Target, an archaeal PqqD family protein: MELEKLYKKGNVARAEDGSLLLVNDDKVAYSVNEVVIMIWDVCNGISFKELVNVIASSSGEDTAQLKPALEGLINEMVEAKLIEIR

Starting nanobody, numbered sequentially rather than by an antibody scheme: QVQLVESGGGLVQAGGSLRLSCTASGRTFGRYIVAWFRQAPGKERDRVSAISSDGGETWYHDSVKGRFTISRDNAKNTVYLQMNSLKPEDTAVYYCAAWYPPRGEYSISRVYWGQGTQVTVSS

In silico complex, binder last:
């Protein structure tokens, strides 16, 4: 539903060598890239539709291809307790 | 599910050598990126070295280049860190970590950690 909102969970960890991790509240770590961190960081009470629009505007990607990729990522991040849907 | 066990740590004098091992149980290591990290008390955990799943690419932190060598033996599910010309500043708990390579831009990969092995380099 368009009323469901995405909220980031956990913390970012950046090492001096450029390694990027997201660590959930259970202390489980996930290796990520800068794009994933940007997507996670904008999840501060926005809907999935809003997320798609923000990323499409930033990247110039076609929303038809972008939508399923973001849906897959969000589903992974919810399962990883890095995003909560409220 | 992957369990990682480090071994080979210990006490060594400056200038000496140690070889650390990280062995996986459960599943084969052959598709995993593996990295060694180290953490001294009160400091952040730093990435020391990493090796690609097929062993074709390696990375070293500048502080260890020329002294440390990472390698893997996928038949034994083991990754090694050969540490030569050790210095007191190399003293730390060394951890191995493993994860699958990300499939693309929009994916995450769970990181598995061992419990660590202590390396102490005395002057």
């Amino acid at each position: 539903m368009e009323l469901e909102k995405l909220y980031k969970k956990g913390n970012v960890a950046r090492a001096e060598d450029g390694s990027l991790l997201l660590v959930n509240d259970d202390k489980v770590a996930y290796s990520v890239n800068e794009v994933v961190i940007m997507i996670w960081d904008v999840c501060n009470g926005i809907s999935f539709k809003e997320l798609v629009n923000v990323i499409a505007s930033s990247s110039g990607e076609d929303t038809a291809q972008l939508k399923p990729a973001l849906e897959g990522l969000i589903n992974e991040m919810v399962e990883a307790k890095l995003i909560e849907i409220r | 599910q992957v369990q990682l066990v480090e071994s080979g740590g210990g006490l060594v004098q400056a200038g000496g050598s140690l070889r650390l091992s990280c062995t996986a149980s459960g599943r084969t290591f052959g598709r995993y990126i593996v990295a060694w990290f180290r953490q001294a008390p009160g400091k952040e955990r730093d990435r020391v070295s990493a090796i690609s799943s097929d062993g074709g690419e390696t990375w070293y932190h500048d502080s260890v280049k020329g002294r440390f060598t990472i390698s893997r033996d996928n038949a034994k599910n083991t990754v090694y860190l050969q540490m030569n010309s050790l210095k007191p500043e190399d003293t730390a708990v060394y951890y191995c970590a493993a994860w699958y390579p990300p499939r693309g831009e929009y994916s995450i990969s769970r990181v598995y950690w061992g419990q660590g092995t202590q390396v102490t380099v005395s002057s």

Nothing here was measured: the structures were computed, and each mutation's effect was inferred from those predictions.

## Step 1: S109→N/R110→I

The takeaway for S109→N/R110→I, in the binder's CDR3, was that predicted binding held steady, so the starting design remained the reference. Position 109 still hydrogen-bonded to target S31 backbone to backbone, which needs no particular side chain. Isoleucine lay against target V28 and Y30 as arginine had, suggesting that packing mattered more there than charge. Binder R103 gained a salt bridge to target E76, with no net benefit.

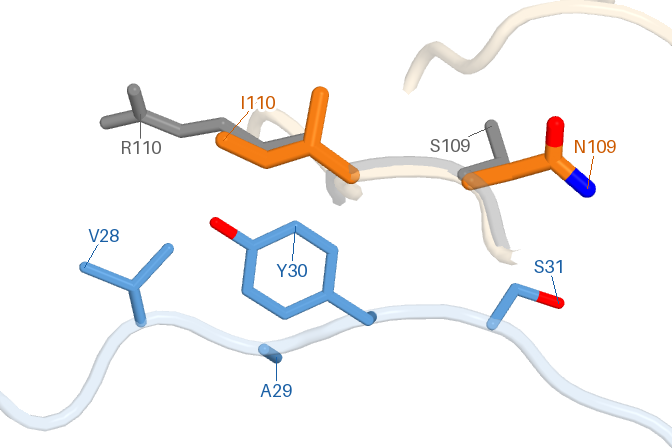
S109→N/R110→I beside target V28, A29, Y30 and S31, with old side chains gray, new ones orange and target residues blue. Throughout, dashed lines are the polar contacts of just the one model drawn; the text follows the consensus of the predictions, so the two can differ.

## Step 2: G104→R/S107→G

Following G104→R/S107→G, the nanobody was predicted to bind about as strongly as before, and the reference stood. G104 had only grazed target N33, whereas arginine formed a salt bridge with target E76. Binder I108 meanwhile lost its backbone hydrogen bond to E76, perhaps offsetting the gain. Position 107 stayed at the fringe of target V36, L73 and E76.

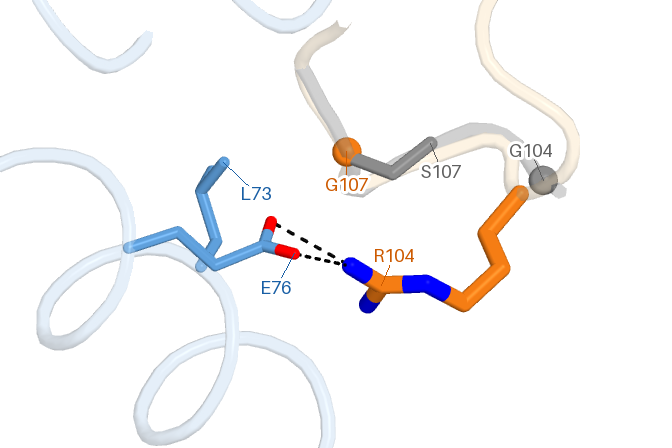
G104→R/S107→G with target L73 and E76.

## Step 3: I108→A

Taken alone, I108→A was predicted to bind less tightly than the reference, and was dropped. Isoleucine had nestled among target Y30, V32, E76 and M77, and the alanine variant could not be placed reliably. A methyl group was probably too small to fill this largely hydrophobic site.

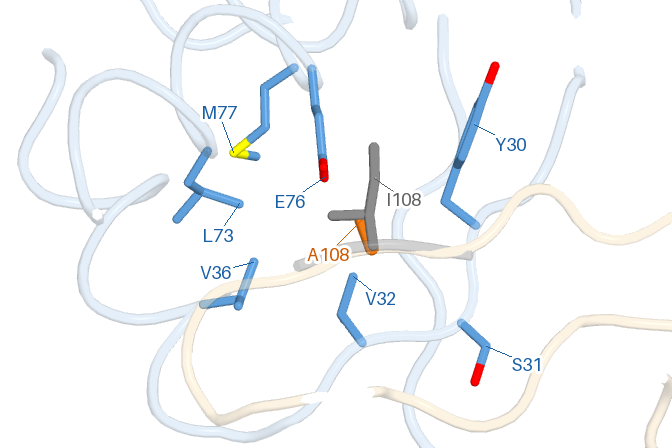
I108→A among target Y30, V32, L73, E76 and M77.

## Step 4: W99→D/P102→L

The modelled grip of W99→D/P102→L was tighter than before, making it the new reference. Aspartate replaced tryptophan's packing against target S31 with a hydrogen bond. P102 had made no consistent contact, but leucine reached target V32, a natural hydrophobic partner. Binder R103 also paired with target E76. This step could not tell which mutation helped.

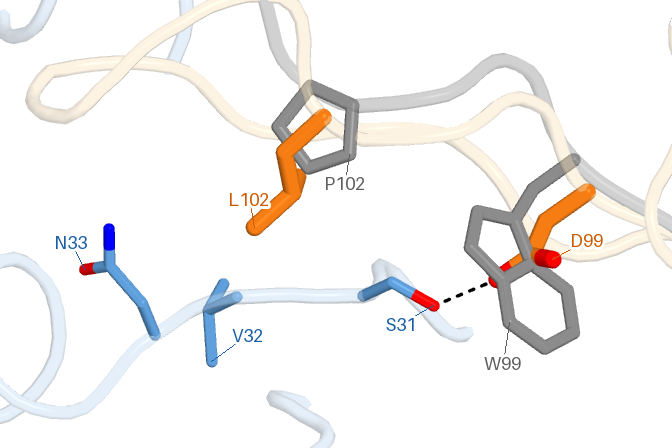
W99→D/P102→L with target S31, V32 and N33.

## Step 5: E105→H/I108→W

E105→H/I108→W was one to drop, with far worse predicted binding. E105 had touched target V35 and hydrogen-bonded through its backbone to target N33, while I108 had occupied the site between target Y30 and M77. The variant had no trustworthy pose. Tryptophan may have been too bulky for that site, though the histidine could have contributed.

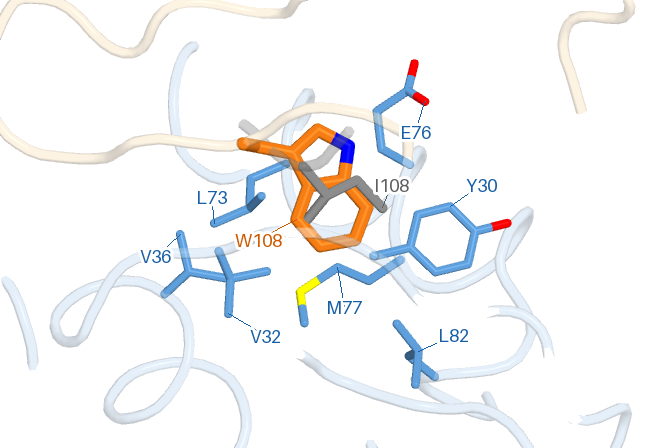
I108→W among target Y30, V32, L73, M77 and L82.

## Step 6: D99→L/L102→F

For D99→L/L102→F, the takeaway was that predicted binding deteriorated, and neither mutation was kept. Leucine at 99 gave up the hydrogen bond to target S31 and hardly reached it. Phenylalanine at 102 covered target S31 as well as V32, but W59, in the binder's CDR2, came away from target D17. Either loss might have outweighed the broader ring contact.

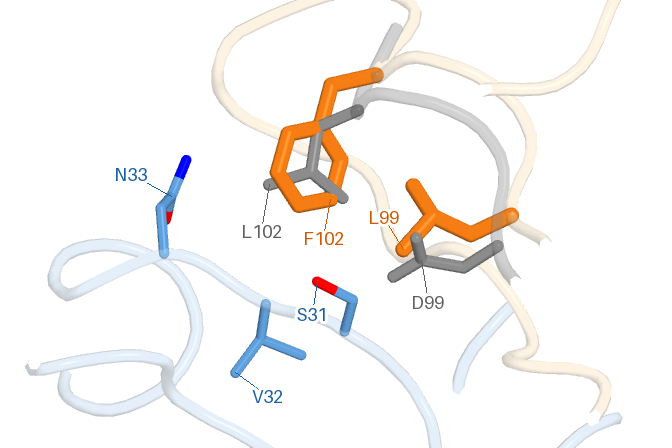
D99→L/L102→F with target S31, V32 and N33.

## Step 7: W59→D/V111→T

Following W59→D/V111→T, the nanobody was expected to bind far more weakly, so the reference stayed. Binder W59 had rested on target D17, and V111 had lain against target A29, Y30 and S31, with a backbone hydrogen bond to A29. No dependable pose emerged. Both mutations were plausible liabilities: aspartate could repel D17, and threonine put a hydroxyl where a methyl had been.

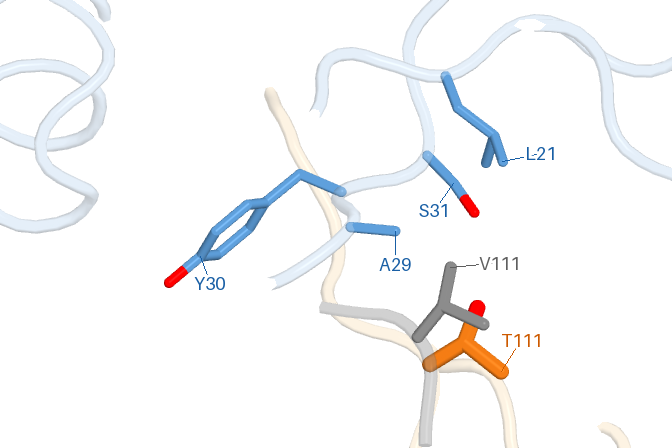
V111→T beside target L21, A29, Y30 and S31.

## Step 8: S107→D/V111→T

Taken as a pair, S107→D/V111→T was predicted to bind far less tightly than the reference, and was discarded. S107 had only brushed the target, near E76, while V111 had sat closely against target A29 to S31. The placement was again uncertain. Threonine was common to this step and the previous one, casting suspicion on it, although an acid near E76 might also have hurt.

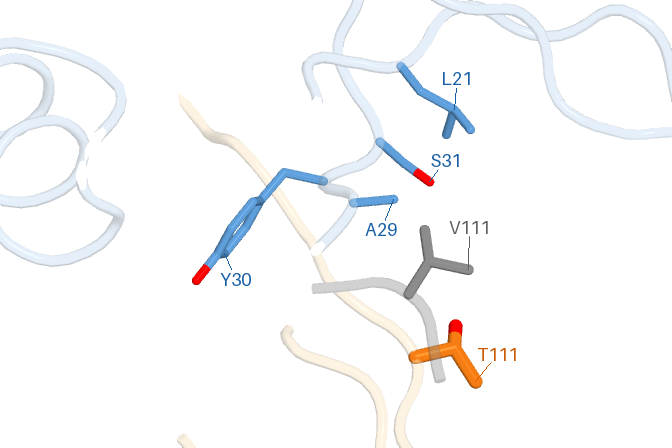
V111→T with target L21, A29, Y30 and S31.

## Step 9: D99→W

The D99→W variant's predicted grip was tighter than before, and it became the reference. The restored tryptophan packed against target S31, and its broad ring apparently offered more than aspartate's hydrogen bond. The design now differed from the start only by P102→L, so the leucine accounted for the gain in step 4.

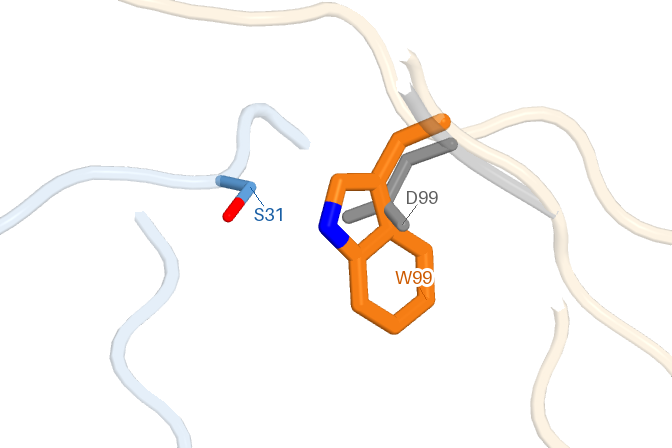
D99→W beside target S31.

## Step 10: E105→M/R110→E

E105→M/R110→E brought neither gain nor loss in predicted binding, and was not carried forward. Methionine kept the backbone hydrogen bond to target N33 and the contact with V35, while removing a negative charge near target E61. Glutamate at 110 still lay on target V28 and Y30. Unless the two effects cancelled, neither charge mattered much.

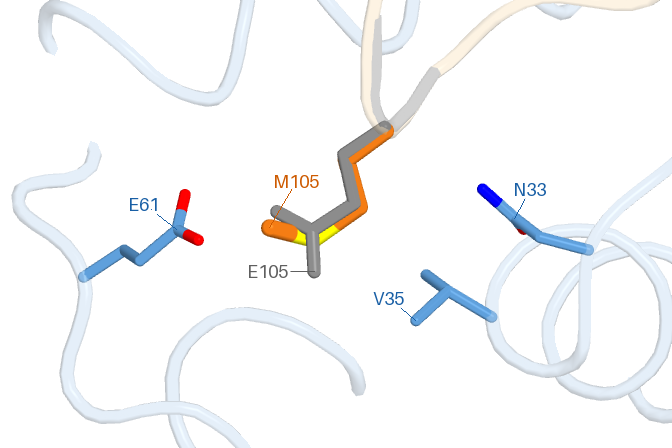
E105→M with target N33, V35 and E61.

## Step 11: L102→S

The takeaway for L102→S was that predicted binding deteriorated sharply, so leucine stayed. It had packed against target V32 and N33, whereas the short, polar serine made no lasting contact. Like the original proline, serine seemed to lack the reach to cover this patch.

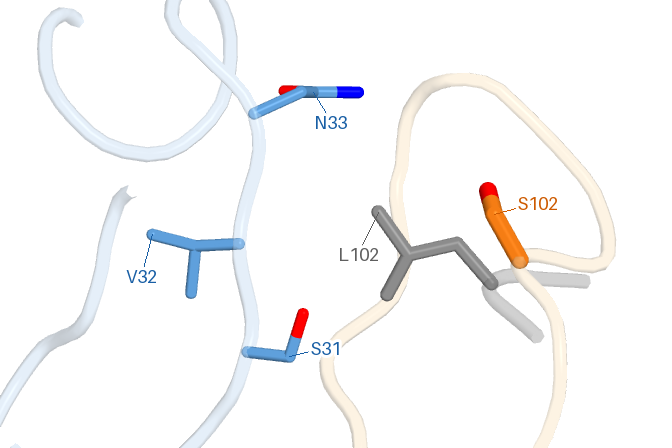
L102→S with target S31, V32 and N33.

## Step 12: Y106→R/R110→M

Following Y106→R/R110→M, computed binding was far weaker, and the reference was unchanged. Y106 had sat in a pocket lined by the target's helical residues V35, I39, L66, A69, L70 and L73, and had hydrogen-bonded to target E61. The variant could not be positioned with confidence. Since 110 had accepted other side chains against target V28 and Y30, the likelier cause was replacing an aromatic ring with a charge in that greasy pocket.

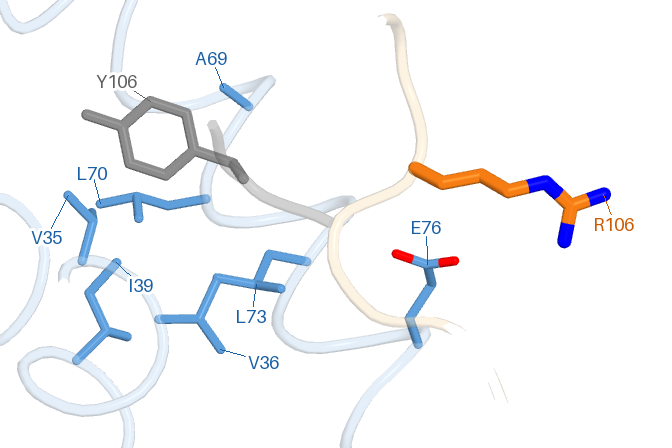
Y106→R, with the variant laid onto the earlier design's pose, among target V35, I39, A69, L70 and L73.

## Step 13: S53→T/E105→P

Taken together, S53→T/E105→P was predicted to bind more tightly than the reference, and replaced it. Binder position 53, in CDR2, had no consistent target contact before or after. Proline at 105 kept the backbone hydrogen bond to target N33, lost the packing on V35 and removed the charge near target E61. Methionine had removed that charge without evident benefit, so proline may instead have stiffened the loop beside Y106. The contacts did not settle this, and neither mutation was tested alone.

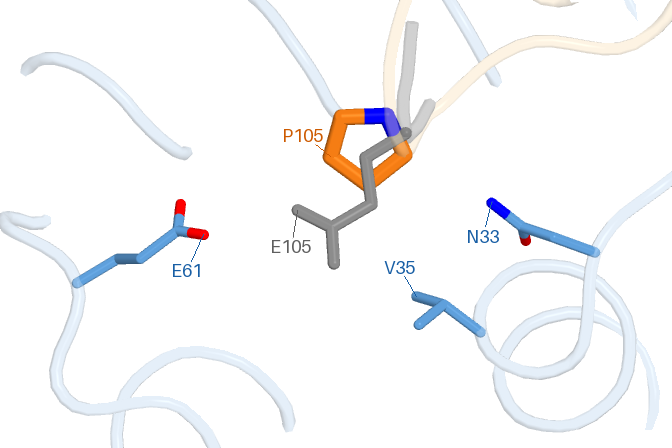
E105→P with target N33, V35 and E61.

## Step 14: S107→D/R110→K

The modelled grip of S107→D/R110→K was no tighter or looser than before, leaving the reference in place. Lysine lay on target V28 and Y30 just as arginine had. Aspartate at 107 put a negative charge near target E76, which serine had only skimmed, at no apparent cost. That pointed further toward V111→T as the problem in step 8, although the reference had since changed.

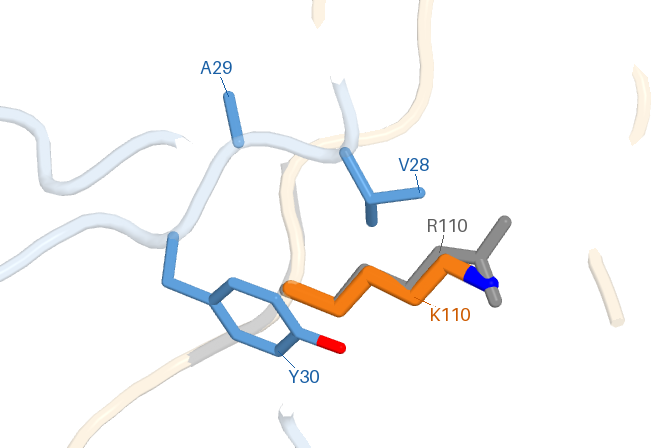
R110→K with target V28, A29 and Y30.

## Step 15: I108→V/S109→N

I108→V/S109→N was another to drop, with far worse predicted binding. Valine, one carbon shorter, still met target Y30 and V32 but no longer E76 or M77, and binder Y106 lost its packing against target E61. Asparagine preserved the backbone hydrogen bond to target S31 and had been tolerated in step 1, so an underfilled site at 108 was the more likely cause.

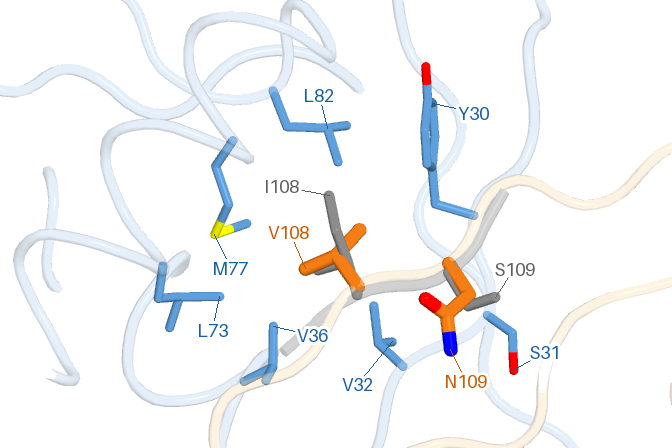
I108→V/S109→N among target Y30, S31, V32, L73 and M77.

## Step 16: S107→G/S109→G

With S107→G/S109→G, predicted binding deteriorated badly, and the reference was retained. The contacts offered little explanation: 107 remained peripheral, and 109 kept its backbone hydrogen bond to target S31. Glycine at 107 had been tolerated in step 2, so glycine at 109, or the pair flanking I108, may have made the loop too flexible.

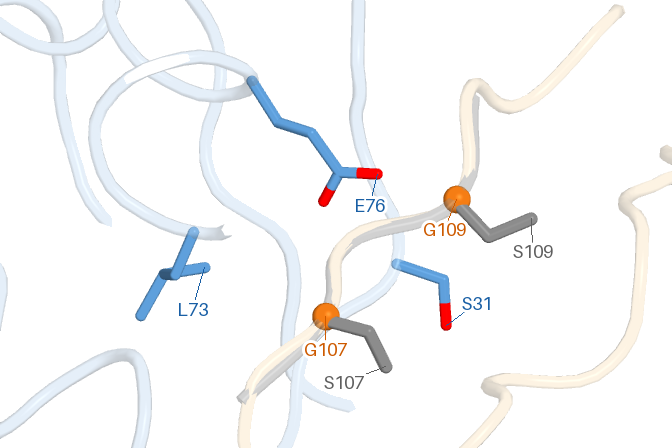
S107→G/S109→G with target S31, L73 and E76.

## The resulting design

The best design came from step 13 and carried S53→T/P102→L/E105→P. It was predicted to bind far better than the start, with moderate confidence in the modelled interface.

Its sequence: QVQLVESGGGLVQAGGSLRLSCTASGRTFGRYIVAWFRQAPGKERDRVSAISTDGGETWYHDSVKGRFTISRDNAKNTVYLQMNSLKPEDTAVYYCAAWYPLRGPYSISRVYWGQGTQVTVSS

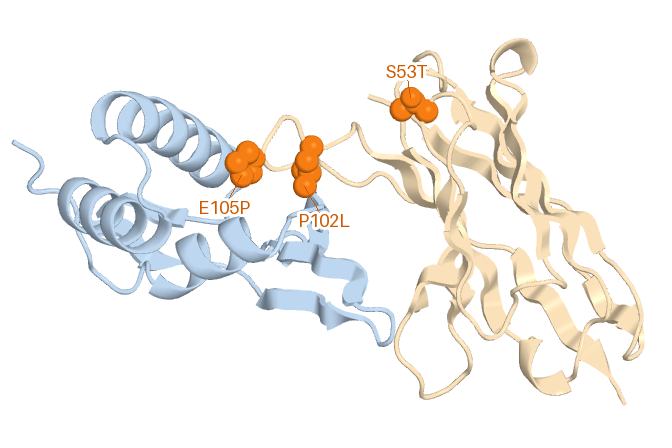
The final complex, with the target pale blue, the binder pale orange and side chains that differ from the start as orange spheres.

## What the target wants

The predictions favored a CDR3 that combined well-fitted hydrophobic side chains with backbone pairing, from binder 109 and 111, to the target strand at S31 and A29. They favored tyrosine at 106 for the helical pocket, isoleucine at 108 between target Y30, V32 and M77, and valine at 111 against the strand. Leucine at 102 over target V32 and N33, and tryptophan at 99 against S31, had support from single mutations. Proline at 105 was favored, but only in company with T53. Outside CDR3, binder R47 formed a salt bridge with target D17 and binder W59 packed against it, though neither was tested alone.

Position 110 accepted positive, negative and hydrophobic side chains, and new salt bridges to target E76 brought no clear benefit. The predictions argued against shrinking 108 or putting serine at 102. Less certainly, because the mutations came in pairs, they also disfavored tryptophan at 108, arginine at 106, threonine at 111 and glycines on both sides of I108.